# Editing an antibody Fv against XisI

The target is the XisI protein from Saprospirales, possibly a single domain of it. The binding site spans loops, strands and part of a helix, mixing exposed hydrophobic side chains with polar and acidic ones.

Target sequence: MDTLKKYQDAVVDLMEHYAATPFSNSPTVEKQVIADRERNRFQVIGFGWENEDKLVHSTFLHFEIKNGKVWVQQNWTEIPVATELMNRGVAKTDIVLGFVPEYARQDTEYAVA

Starting Fv: VH: QVQLQESGPGLVKPSETLSLTCTVSGFSIGQYTDHWVRQAPGKGLEWLGVIFPSGFTDYNTPFTSRLTISVDTSKNQFSLKLSSVTAADTAVYYCARANSLGRHHWGQGTLVTVSS VL: EIVLTQSPDFQSVTPKEKVTITCRASQSVSYYLHWYQQKPDQSPKLLIKHASTLASGIPSRFSGSGSGTDFTLTINSLEAEDAATYYCQQTYEYPYTFGQGTKLEIK

A model of the two together, with the target as the first chain:
């Protein structure tokens, strides 16, 4: 299997899994999966009116694929995204926690870049 | 080291609004969500809700009409307001921060008593 | 909402014995199930995250297992300091929920 396609599929599958569960008391806020496989940019956003006065437009998950590695750029969920990516066939050495400052990444168990 | 501390009045009259603030000190590496949990005397733990740094909230179903959680990122604080309280709202209130690296930090808790 | 049911509610145990506490979810929570320990007048302390991963600083006598709907917390050789109330929590979906708790006492 092409490694890039495998990793894109892993990211999209994880995002679809997260998006399948609606917010419990804000059903008008939709989890929208946005996947650009050509540019390797992937997001789940929450979008919608929580009530008549509050519009929600927030990114909950953000992944990118750069140089054969999956970059976790944002995780505003309780999901252990690195573990979920590994369960979907992403090598541990190909995961970068991009939301961690570069100087601290060597203290994670994942790739630095 | 991340530390959380609840603050606010320990006594609230029925029908009034319970108001608490959680002050977070120390560096929080990674991304996080902030939570309120309570525990009535002699009872189990009850999750109240979550707030994200963006201000998005999600509340436990029984509280959707009475609960407001807010954040002030400039002060590294988040807060809880629970309106129309009764004796059933007497509990120890905990604030907590969960981050995307799997670390969970809890405040020490503060007892709020609802009494005439 | 997902209901978590713990068993037993209460257990009196001799030191050095093995203790098993179960948590059953009303629907699958995959492995998004966590175990907390709470001693009197203290905040809850995370023991096990994601069904089986030992939290930082927790003694190896604690272990967790299970997935889906059936989960187990095991204390392999009970110490006196393990007298506490134990809670399971699911974080599969909002609202997050806790089990009703299991109180362990030392004989």
């Amino acid at each position: 299997m092409d490694t890039l396609k495998k990793y894109q599929d892993a990211v999209v599958d994880l995002m679809e899994h997260y998006a399948a569960t609606p917010f419990s008391n804000s059903p008008t806020v939709e989890k929208q999966v946005i996947a650009d496989r050509e540019r390797n940019r992937f997001q789940v956003i929450g979008f919608g009116w929580e009530n008549e006065d509050k519009l929600v437009h927030s990114t909950f998950l953000h992944f990118e694929i750069k140089n054969g590695k999956v970059w976790v750029q944002q995780n505003w969920t309780e999901i252990p995204v690195a573990t979920e990516l590994m369960n979907r066939g992403v090598a541990k050495t190909d995961i970068v926690l991009g939301f961690v400052p570069e100087y601290a990444r060597q203290d994670t168990e994942y790739a630095v870049a | 080291q991340v530390q959380l501390q609840e603050s606010g009045p320990g006594l609230v009259k029925p029908s009034e609004t319970l108001s608490l603030t959680c002050t977070v000190s120390g560096f929080s590496i990674g991304q996080y969500t902030d939570h309120w949990v309570r525990q009535a005397p002699g009872k189990g733990l009850e999750w109240l809700g979550v707030i994200f740094p963006s201000g998005f909230t999600d509340y436990n179903t029984p509280f959707t009409s009475r609960l407001t959680i807010s954040v002030d990122t400039s002060k590294n604080q988040f807060s809880l307001k629970l309106s129309s309280v009764t004796a059933a709202d007497t509990a120890v209130y905990y604030c907590a921060r969960a981050n995307s690296l799997g670390r969970h930090h809890w405040g020490q808790g503060t007892l709020v008593t609802v009494s005439s | 909402e997902i209901v978590l049911t713990q068993s037993p509610d209460f257990q009196s145990v001799t030191p050095k014995e093995k203790v098993t506490i179960t948590c059953r979810a009303s629907q699958s929570v995959s492995y998004y199930l966590h175990w907390y320990q709470q001693k009197p007048d203290q905040s809850p302390k995370l023991l096990i995250k994601h069904a089986s991963t030992l939290a930082s600083g927790i003694p190896s006598r604690f272990s967790g297992s299970g997935s889906g709907t059936d989960f187990t917390l095991t204390i392999n050789s009970l110490e006196a300091e393990d007298a506490a109330t134990y809670y399971c929590q699911q974080t599969y979906e909002y609202p997050y929920t806790f089990g009703q708790g299991t109180k362990l006492e030392i004989k």

Every structure and binding effect described here is computed, not measured. Numbering is sequential along each chain. Binder residues carry the label VH or VL, and unlabelled residues belong to the target. Each design is compared with its parent, the best design so far.

## 1. VH Ser54Gly + VH Ser100Ala

Q: VH Ser54 in CDR-H2 hydrogen-bonds to Ser58 and rests on Trp76, while VH Ser100 in CDR-H3 lies against Asn75 and Phe99. What happens when they become glycine and alanine?

A: The pair is predicted to be helpful and becomes the parent. Glycine only grazes Trp76, alanine keeps both contacts, and VH Phe56 now reaches Glu50. Alanine may suit the nonpolar Phe99 ring better, but neither edit is tested alone.

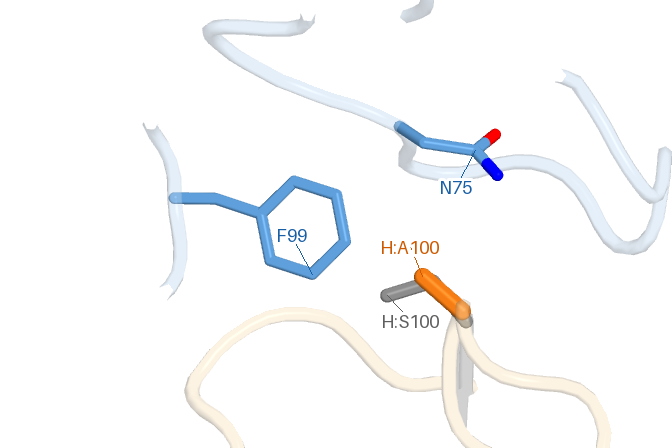
VH Ser100Ala beside target Asn75 and Phe99, with the old side chain gray, the new one orange and target residues blue. Here and below, any dashes link polar atoms that lie close in one sampled model; some don't hold up in repeat predictions, and the text doesn't count them.

## 2. VH Gly54Arg + VH Asp58Tyr

Q: In CDR-H2, VH Gly54 grazes Trp76, and VH Asp58 hydrogen-bonds to Ser24 and the Asn25 backbone. How do arginine and tyrosine fare?

A: They are predicted to be very harmful, and the parent stays. No reliable binding pose emerges, so crowding by the two larger side chains is only a guess.

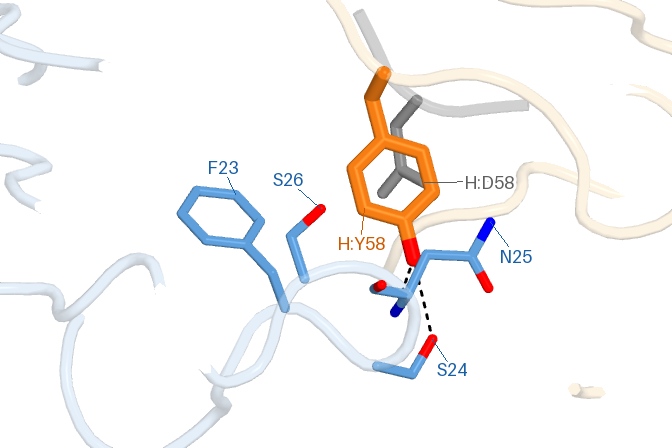
VH Asp58Tyr with target Phe23, Ser24, Asn25 and Ser26.

## 3. VH Pro53Ile

Q: VH Pro53 in CDR-H2 sits against Trp76. What does isoleucine do here?

A: In this parent, the edit is predicted to be harmful and is dropped. Isoleucine also lies against Trp76, so the contacts do not explain the result.

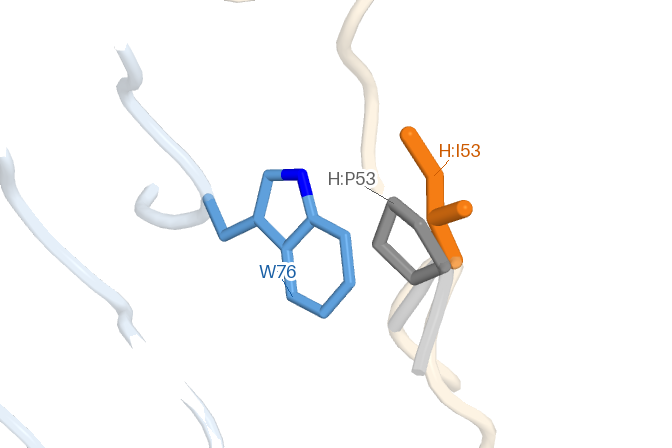
VH Pro53Ile beside target Trp76.

## 4. VH Gln31Tyr

Q: VH Gln31 in CDR-H1 touches Gln74 and Phe99 and hydrogen-bonds to Trp76 and the Asn75 backbone. What if it becomes tyrosine?

A: Tyrosine is predicted to be harmful, so glutamine stays. The complex cannot be modelled with confidence. A rigid ring probably cannot reproduce the hydrogen bonds of glutamine's flexible amide.

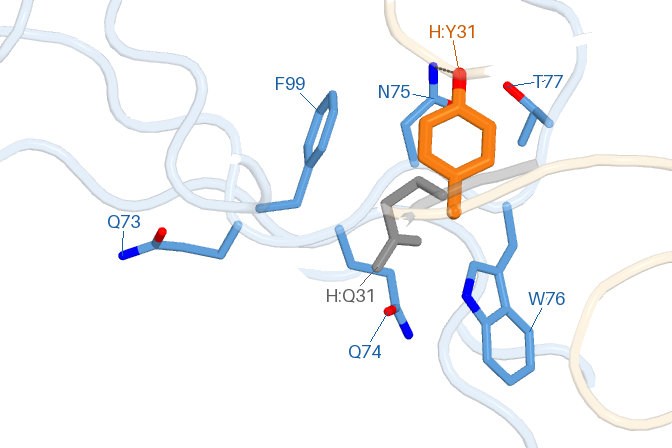
VH Gln31Tyr among target Gln74, Asn75, Trp76 and Phe99.

## 5. VH Gly30Ser

Q: VH Gly30 in CDR-H1 has no steady contact with the target. What is the effect of serine?

A: This edit is predicted to be helpful and is carried forward. Serine only brushes Trp76, which explains little. Being less flexible than glycine, it may steady the loop that holds VH Gln31.

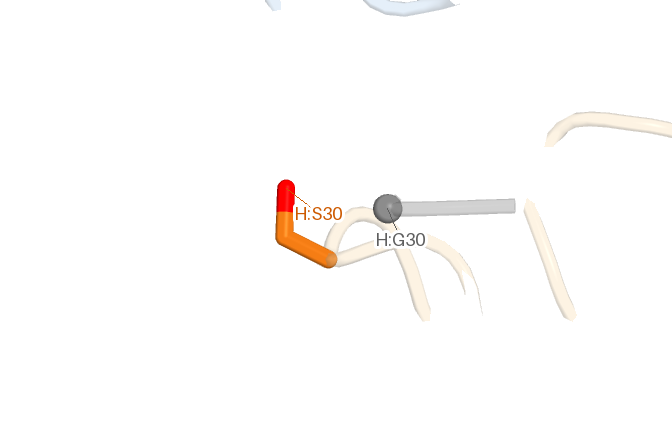
VH Gly30Ser, with no target residue close enough to be drawn.

## 6. VH Leu101Lys + VL Tyr32Ile

Q: VH Leu101 in CDR-H3 contacts Phe99, while VL Tyr32 in CDR-L1 rests on Pro80 and hydrogen-bonds to Glu84. What follows from lysine and isoleucine?

A: Predicted to be very harmful, the pair is discarded. No dependable pose is found. Lysine would bring a charge to a hydrophobic contact, and isoleucine has no hydroxyl for Glu84, so either could be responsible.

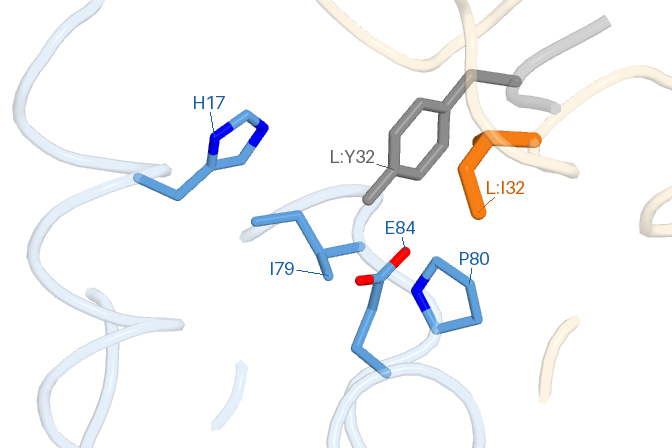
VL Tyr32Ile with target His17, Ile79, Pro80 and Glu84.

## 7. VH Thr33Lys + VL Tyr32Trp

Q: VH Thr33 in CDR-H1 hydrogen-bonds to Glu78, and VL Tyr32 engages Pro80 and Glu84. How do lysine and tryptophan compare?

A: Together they are predicted to be very harmful, and the parent stands. The Fv's placement is uncertain. Lysine complements Glu78 in charge but may be too long, while tryptophan may not reach Glu84 as tyrosine's hydroxyl does.

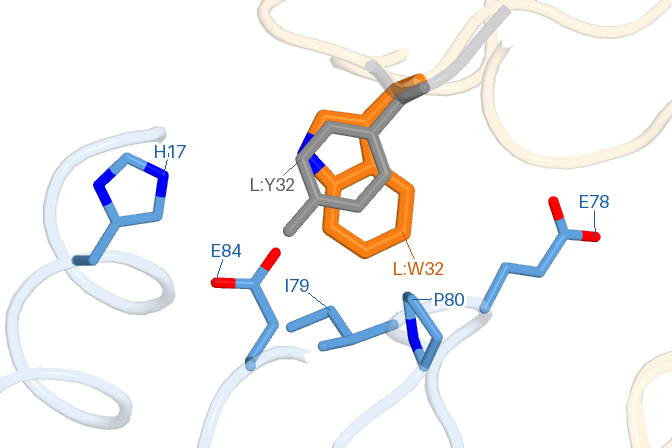
VL Tyr32Trp near target Glu78, Pro80 and Glu84.

## 8. VH Asp58Gly + VH Tyr59Leu

Q: VH Asp58 hydrogen-bonds to Ser24 and Asn25, and the backbone of its CDR-H2 neighbour VH Tyr59 bonds to Asn25. What do glycine and leucine change?

A: The pair is predicted to be harmless but brings no gain, so it is not kept. Glycine merely skims Asn25, and leucine retains the backbone bond, which needs no particular side chain. The aspartate's bonds seem to add little, perhaps because water can replace them.

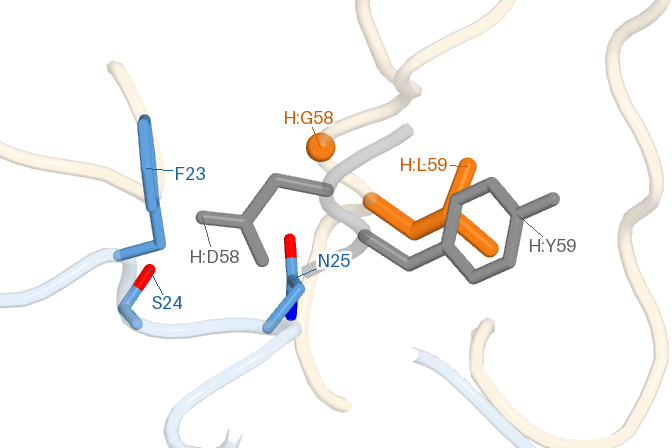
VH Asp58Gly + VH Tyr59Leu beside target Phe23, Ser24 and Asn25.

## 9. VH Tyr32Ala

Q: VH Tyr32 in CDR-H1 makes a glancing contact with Asn75. What happens when it shrinks to alanine?

A: Losing the ring is predicted to be harmless, and the parent is retained. Alanine has no steady contact, while VH Gln31 settles against Trp76. This tyrosine apparently carries little of the interface.

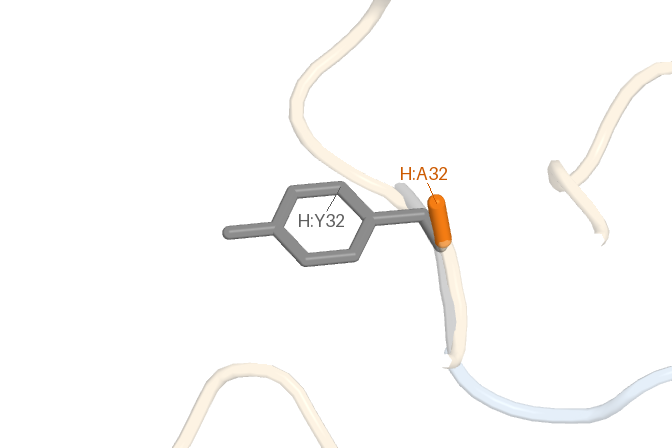
VH Tyr32Ala, with no target residue near enough to show.

## 10. VH Thr57Tyr + VL Tyr32His

Q: VH Thr57 in CDR-H2 hydrogen-bonds to Glu50, and VL Tyr32 meets Pro80 and Glu84. What comes of tyrosine and histidine in their places?

A: The combination is predicted to be harmful and is set aside. VH Tyr57 keeps the Glu50 bond and adds packing, though neighbouring VH Phe56 loses Ser26 and Val29. VL His32 loses Glu84 and hardly reaches Pro80, suggesting that it is too short, but either edit may contribute.

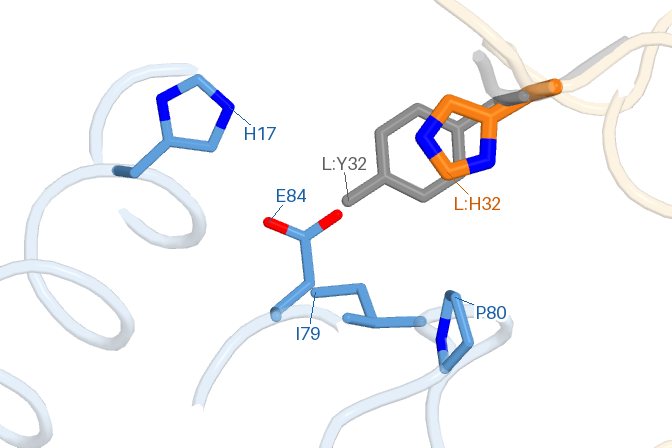
VL Tyr32His with target His17, Ile79, Pro80 and Glu84.

## 11. VH Gly55Gln + VL Pro95Leu

Q: The backbone of VH Gly55 in CDR-H2 hydrogen-bonds to Lys54, and VL Pro95 in CDR-L3 brushes Ser24. How do glutamine and leucine perform?

A: This design is predicted to be very harmful and is dropped. The Lys54 bond survives and leucine rests on Ser24, but VH contacts with Ser24, Asn25 and Glu78 are lost elsewhere. Glycine and proline often set the shape of turns, so replacing them may distort the loops.

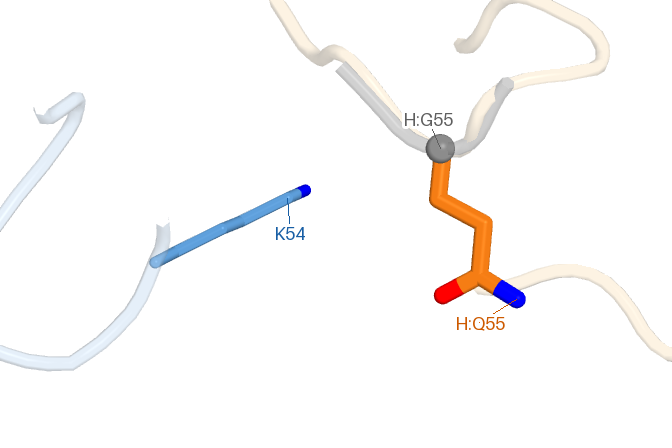
VH Gly55Gln beside target Lys54.

## 12. VH Ala98Ser + VL Tyr31Val

Q: VH Ala98 in CDR-H3 touches Glu78, while VL Tyr31 in CDR-L1 lies on Pro80 and Glu84 and hydrogen-bonds to the latter. What if they become serine and valine?

A: The edits are predicted to be harmful together, so the parent remains. Serine only grazes Glu78, and valine has no steady contact. Losing tyrosine's reach and hydroxyl is a plausible cause, although it is not isolated.

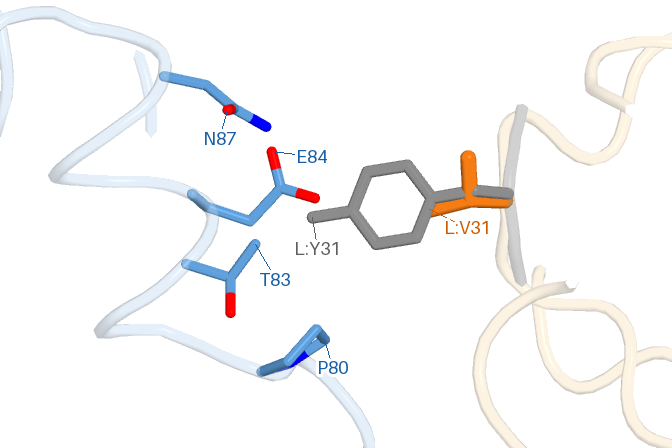
VL Tyr31Val with target Pro80, Thr83, Glu84 and Asn87.

## 13. VH Gln31Leu + VL Tyr32Ile

Q: Besides packing against the target, VH Gln31 hydrogen-bonds to Asn75 and Trp76, and VL Tyr32 to Glu84. What do leucine and isoleucine do?

A: They are predicted to be very harmful and are not kept. Leucine contacts Gln74, Trp76 and Phe99, and isoleucine contacts Pro80, but those hydrogen bonds vanish, as does one from VL Tyr96 to Glu78. Packing alone seems insufficient at one or both positions.

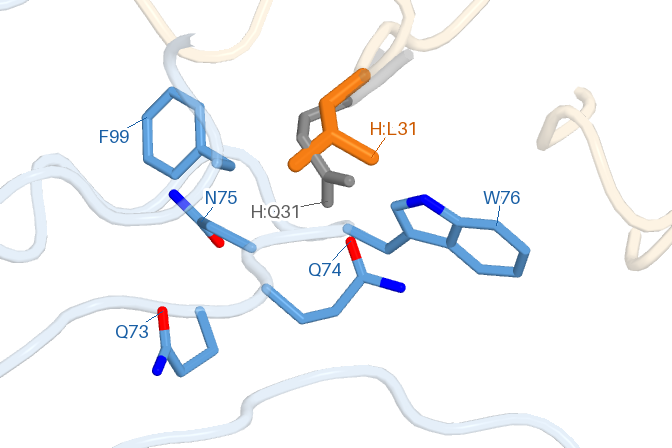
VH Gln31Leu among target Gln74, Asn75, Trp76 and Phe99.

## 14. VL Tyr96Asn

Q: VL Tyr96 in CDR-L3 lies against Glu78 and hydrogen-bonds to it. How does asparagine compare?

A: The swap is predicted to be harmless, leaving the parent in place. Asparagine scarcely reaches Glu78, but VL Tyr94 gains a hydrogen bond to it, which may compensate.

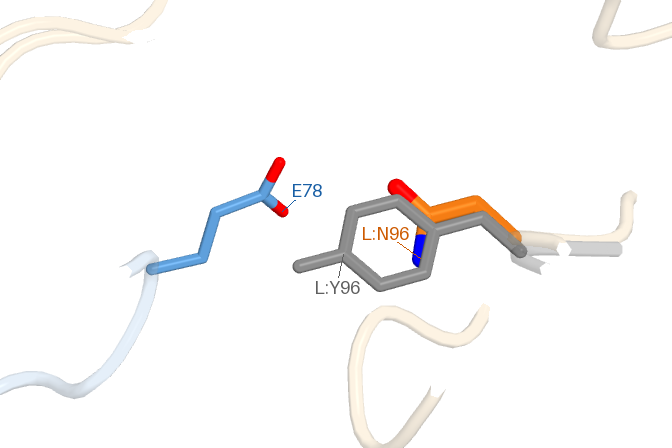
VL Tyr96Asn beside target Glu78.

## 15. VH Asp58Thr + VL Tyr31Val

Q: VH Asp58 bonds to Ser24 and Asn25, and VL Tyr31 engages Pro80 and Glu84. What is the effect of threonine and valine?

A: The pair, predicted to be harmful, is discarded. Threonine rests on Asn25, valine only skims Glu84, and VH His35 loses its Glu78 bond. Since design 8 tolerates losing the aspartate and design 12 shares the valine, VL Tyr31Val is the likelier cause.

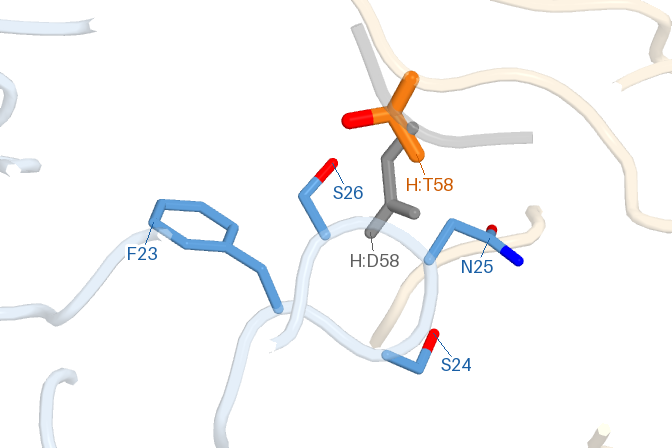
VH Asp58Thr with target Phe23, Ser24, Asn25 and Ser26.

## 16. VH Gln31His + VL Tyr32Val

Q: VH Gln31 bonds to Asn75 and Trp76, while VL Tyr32 contacts Pro80 and Glu84. How do histidine and valine fare?

A: The change is predicted to be very harmful, and the parent stays. There is no trustworthy pose to inspect. Histidine is polar but may not match glutamine's bonding geometry, and valine's side chain cannot bond to Glu84.

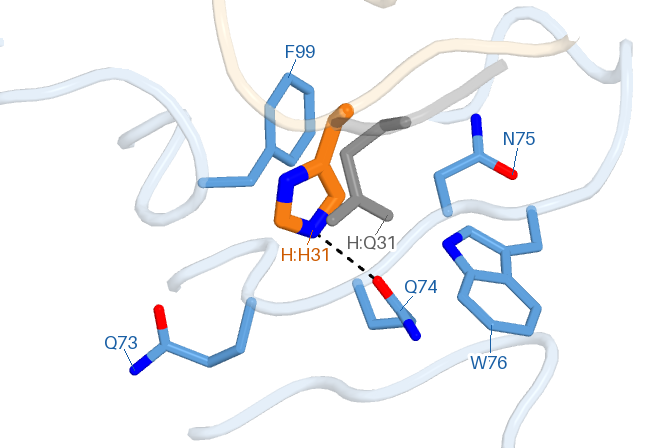
VH Gln31His among target Gln74, Asn75, Trp76 and Phe99.

## 17. VH Phe56Ile

Q: VH Phe56 in CDR-H2 contacts Phe23, Ser26, Val29, Glu50, Val56 and Phe60. What happens with isoleucine?

A: This single edit is predicted to be very helpful and gives the new parent. Isoleucine touches just Phe23, Val29 and Val56. VH Phe52 trades Phe60 for Thr77 and Glu78, and VH Gly55 loses its Lys54 bond. A smaller, branched side chain may fit this hydrophobic patch without pressing on its polar rim.

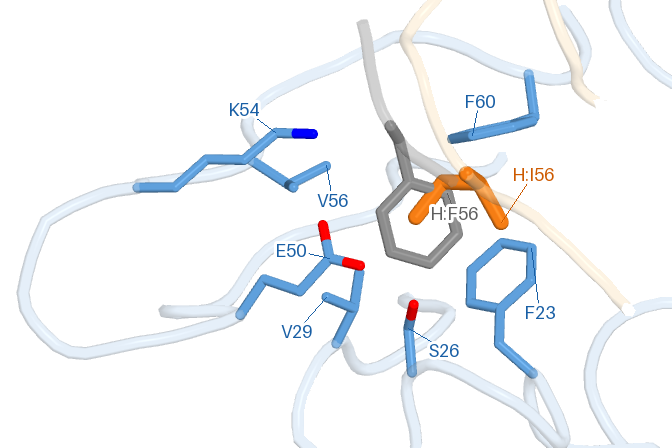
VH Phe56Ile among target Phe23, Val29, Val56 and Phe60.

## 18. VH Pro53Ile + VL Val29Ile

Q: VH Pro53 rests on Trp76, and VL Val29 in CDR-L1 has no steady target contact. What if both become isoleucine?

A: The pair is predicted to be helpful and is kept. VH Ile53 still meets Trp76, VL Ile29 stays off the target, and VH Phe52 returns to Phe60. VH Pro53Ile alone is predicted to be harmful in design 3, so the difference may come from the VL edit or from the VH Ser30 and VH Ile56 now nearby. The contacts do not settle which.

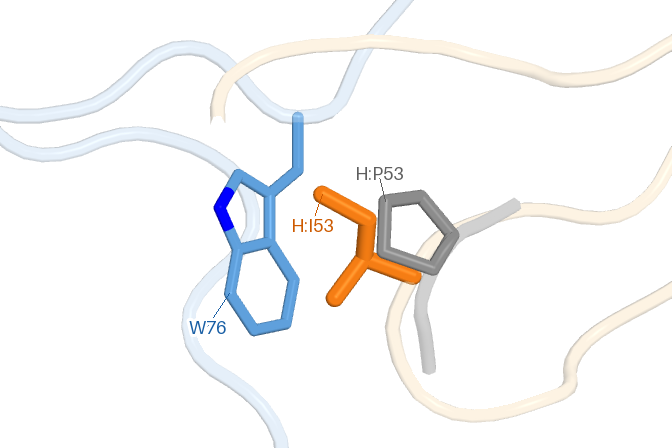
VH Pro53Ile next to target Trp76.

## The resulting Fv

Design 18 is the best overall and is predicted to bind far better than the start. It carries VH Gly30Ser + VH Pro53Ile + VH Ser54Gly + VH Phe56Ile + VH Ser100Ala + VL Val29Ile.

Final Fv: VH: QVQLQESGPGLVKPSETLSLTCTVSGFSISQYTDHWVRQAPGKGLEWLGVIFIGGITDYNTPFTSRLTISVDTSKNQFSLKLSSVTAADTAVYYCARANALGRHHWGQGTLVTVSS VL: EIVLTQSPDFQSVTPKEKVTITCRASQSISYYLHWYQQKPDQSPKLLIKHASTLASGIPSRFSGSGSGTDFTLTINSLEAEDAATYYCQQTYEYPYTFGQGTKLEIK

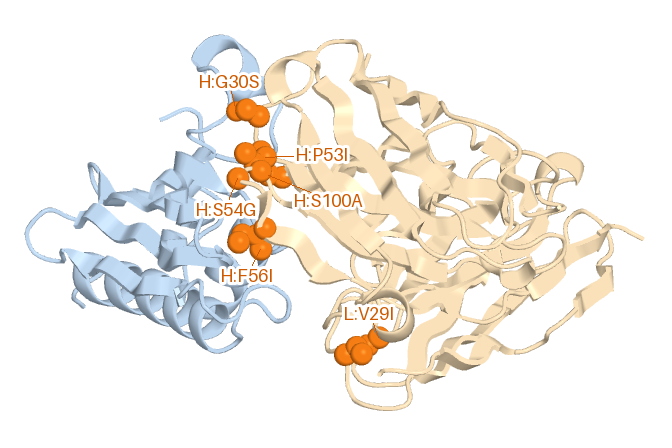
The whole final complex, with the target pale blue, the binder pale orange and side chains that differ from the start as orange spheres.

## What XisI wants from a binder

The predictions favor a compact hydrophobic side chain at VH position 56, where isoleucine meets Phe23, Val29, Val56 and Phe60. Around Asn75, Trp76 and Phe99, they favor the amide of VH Gln31, with VH Ser30 beside it and nonpolar support from VH Ala100 and VH Leu101. The best design has glycine at VH position 54, while the value of VH Ile53 appears to depend on its context.

The target's acidic residues are best served, among these designs, by hydrogen-bond donors: VH Thr33, VH His35 and the CDR-L3 tyrosines for Glu78, and VL Tyr31 and VL Tyr32 for Glu84, with their rings on Pro80. VH Tyr32, VH Asp58, VH Tyr59 and VL Tyr96 each tolerate at least one smaller replacement.

The predictions argue against replacing VH Gln31. On the evidence of paired edits only, they also disfavor removing either CDR-L1 tyrosine, placing lysine at VH position 33 or 101, and adding bulk at VH Gly54, VH Gly55 or VL Pro95.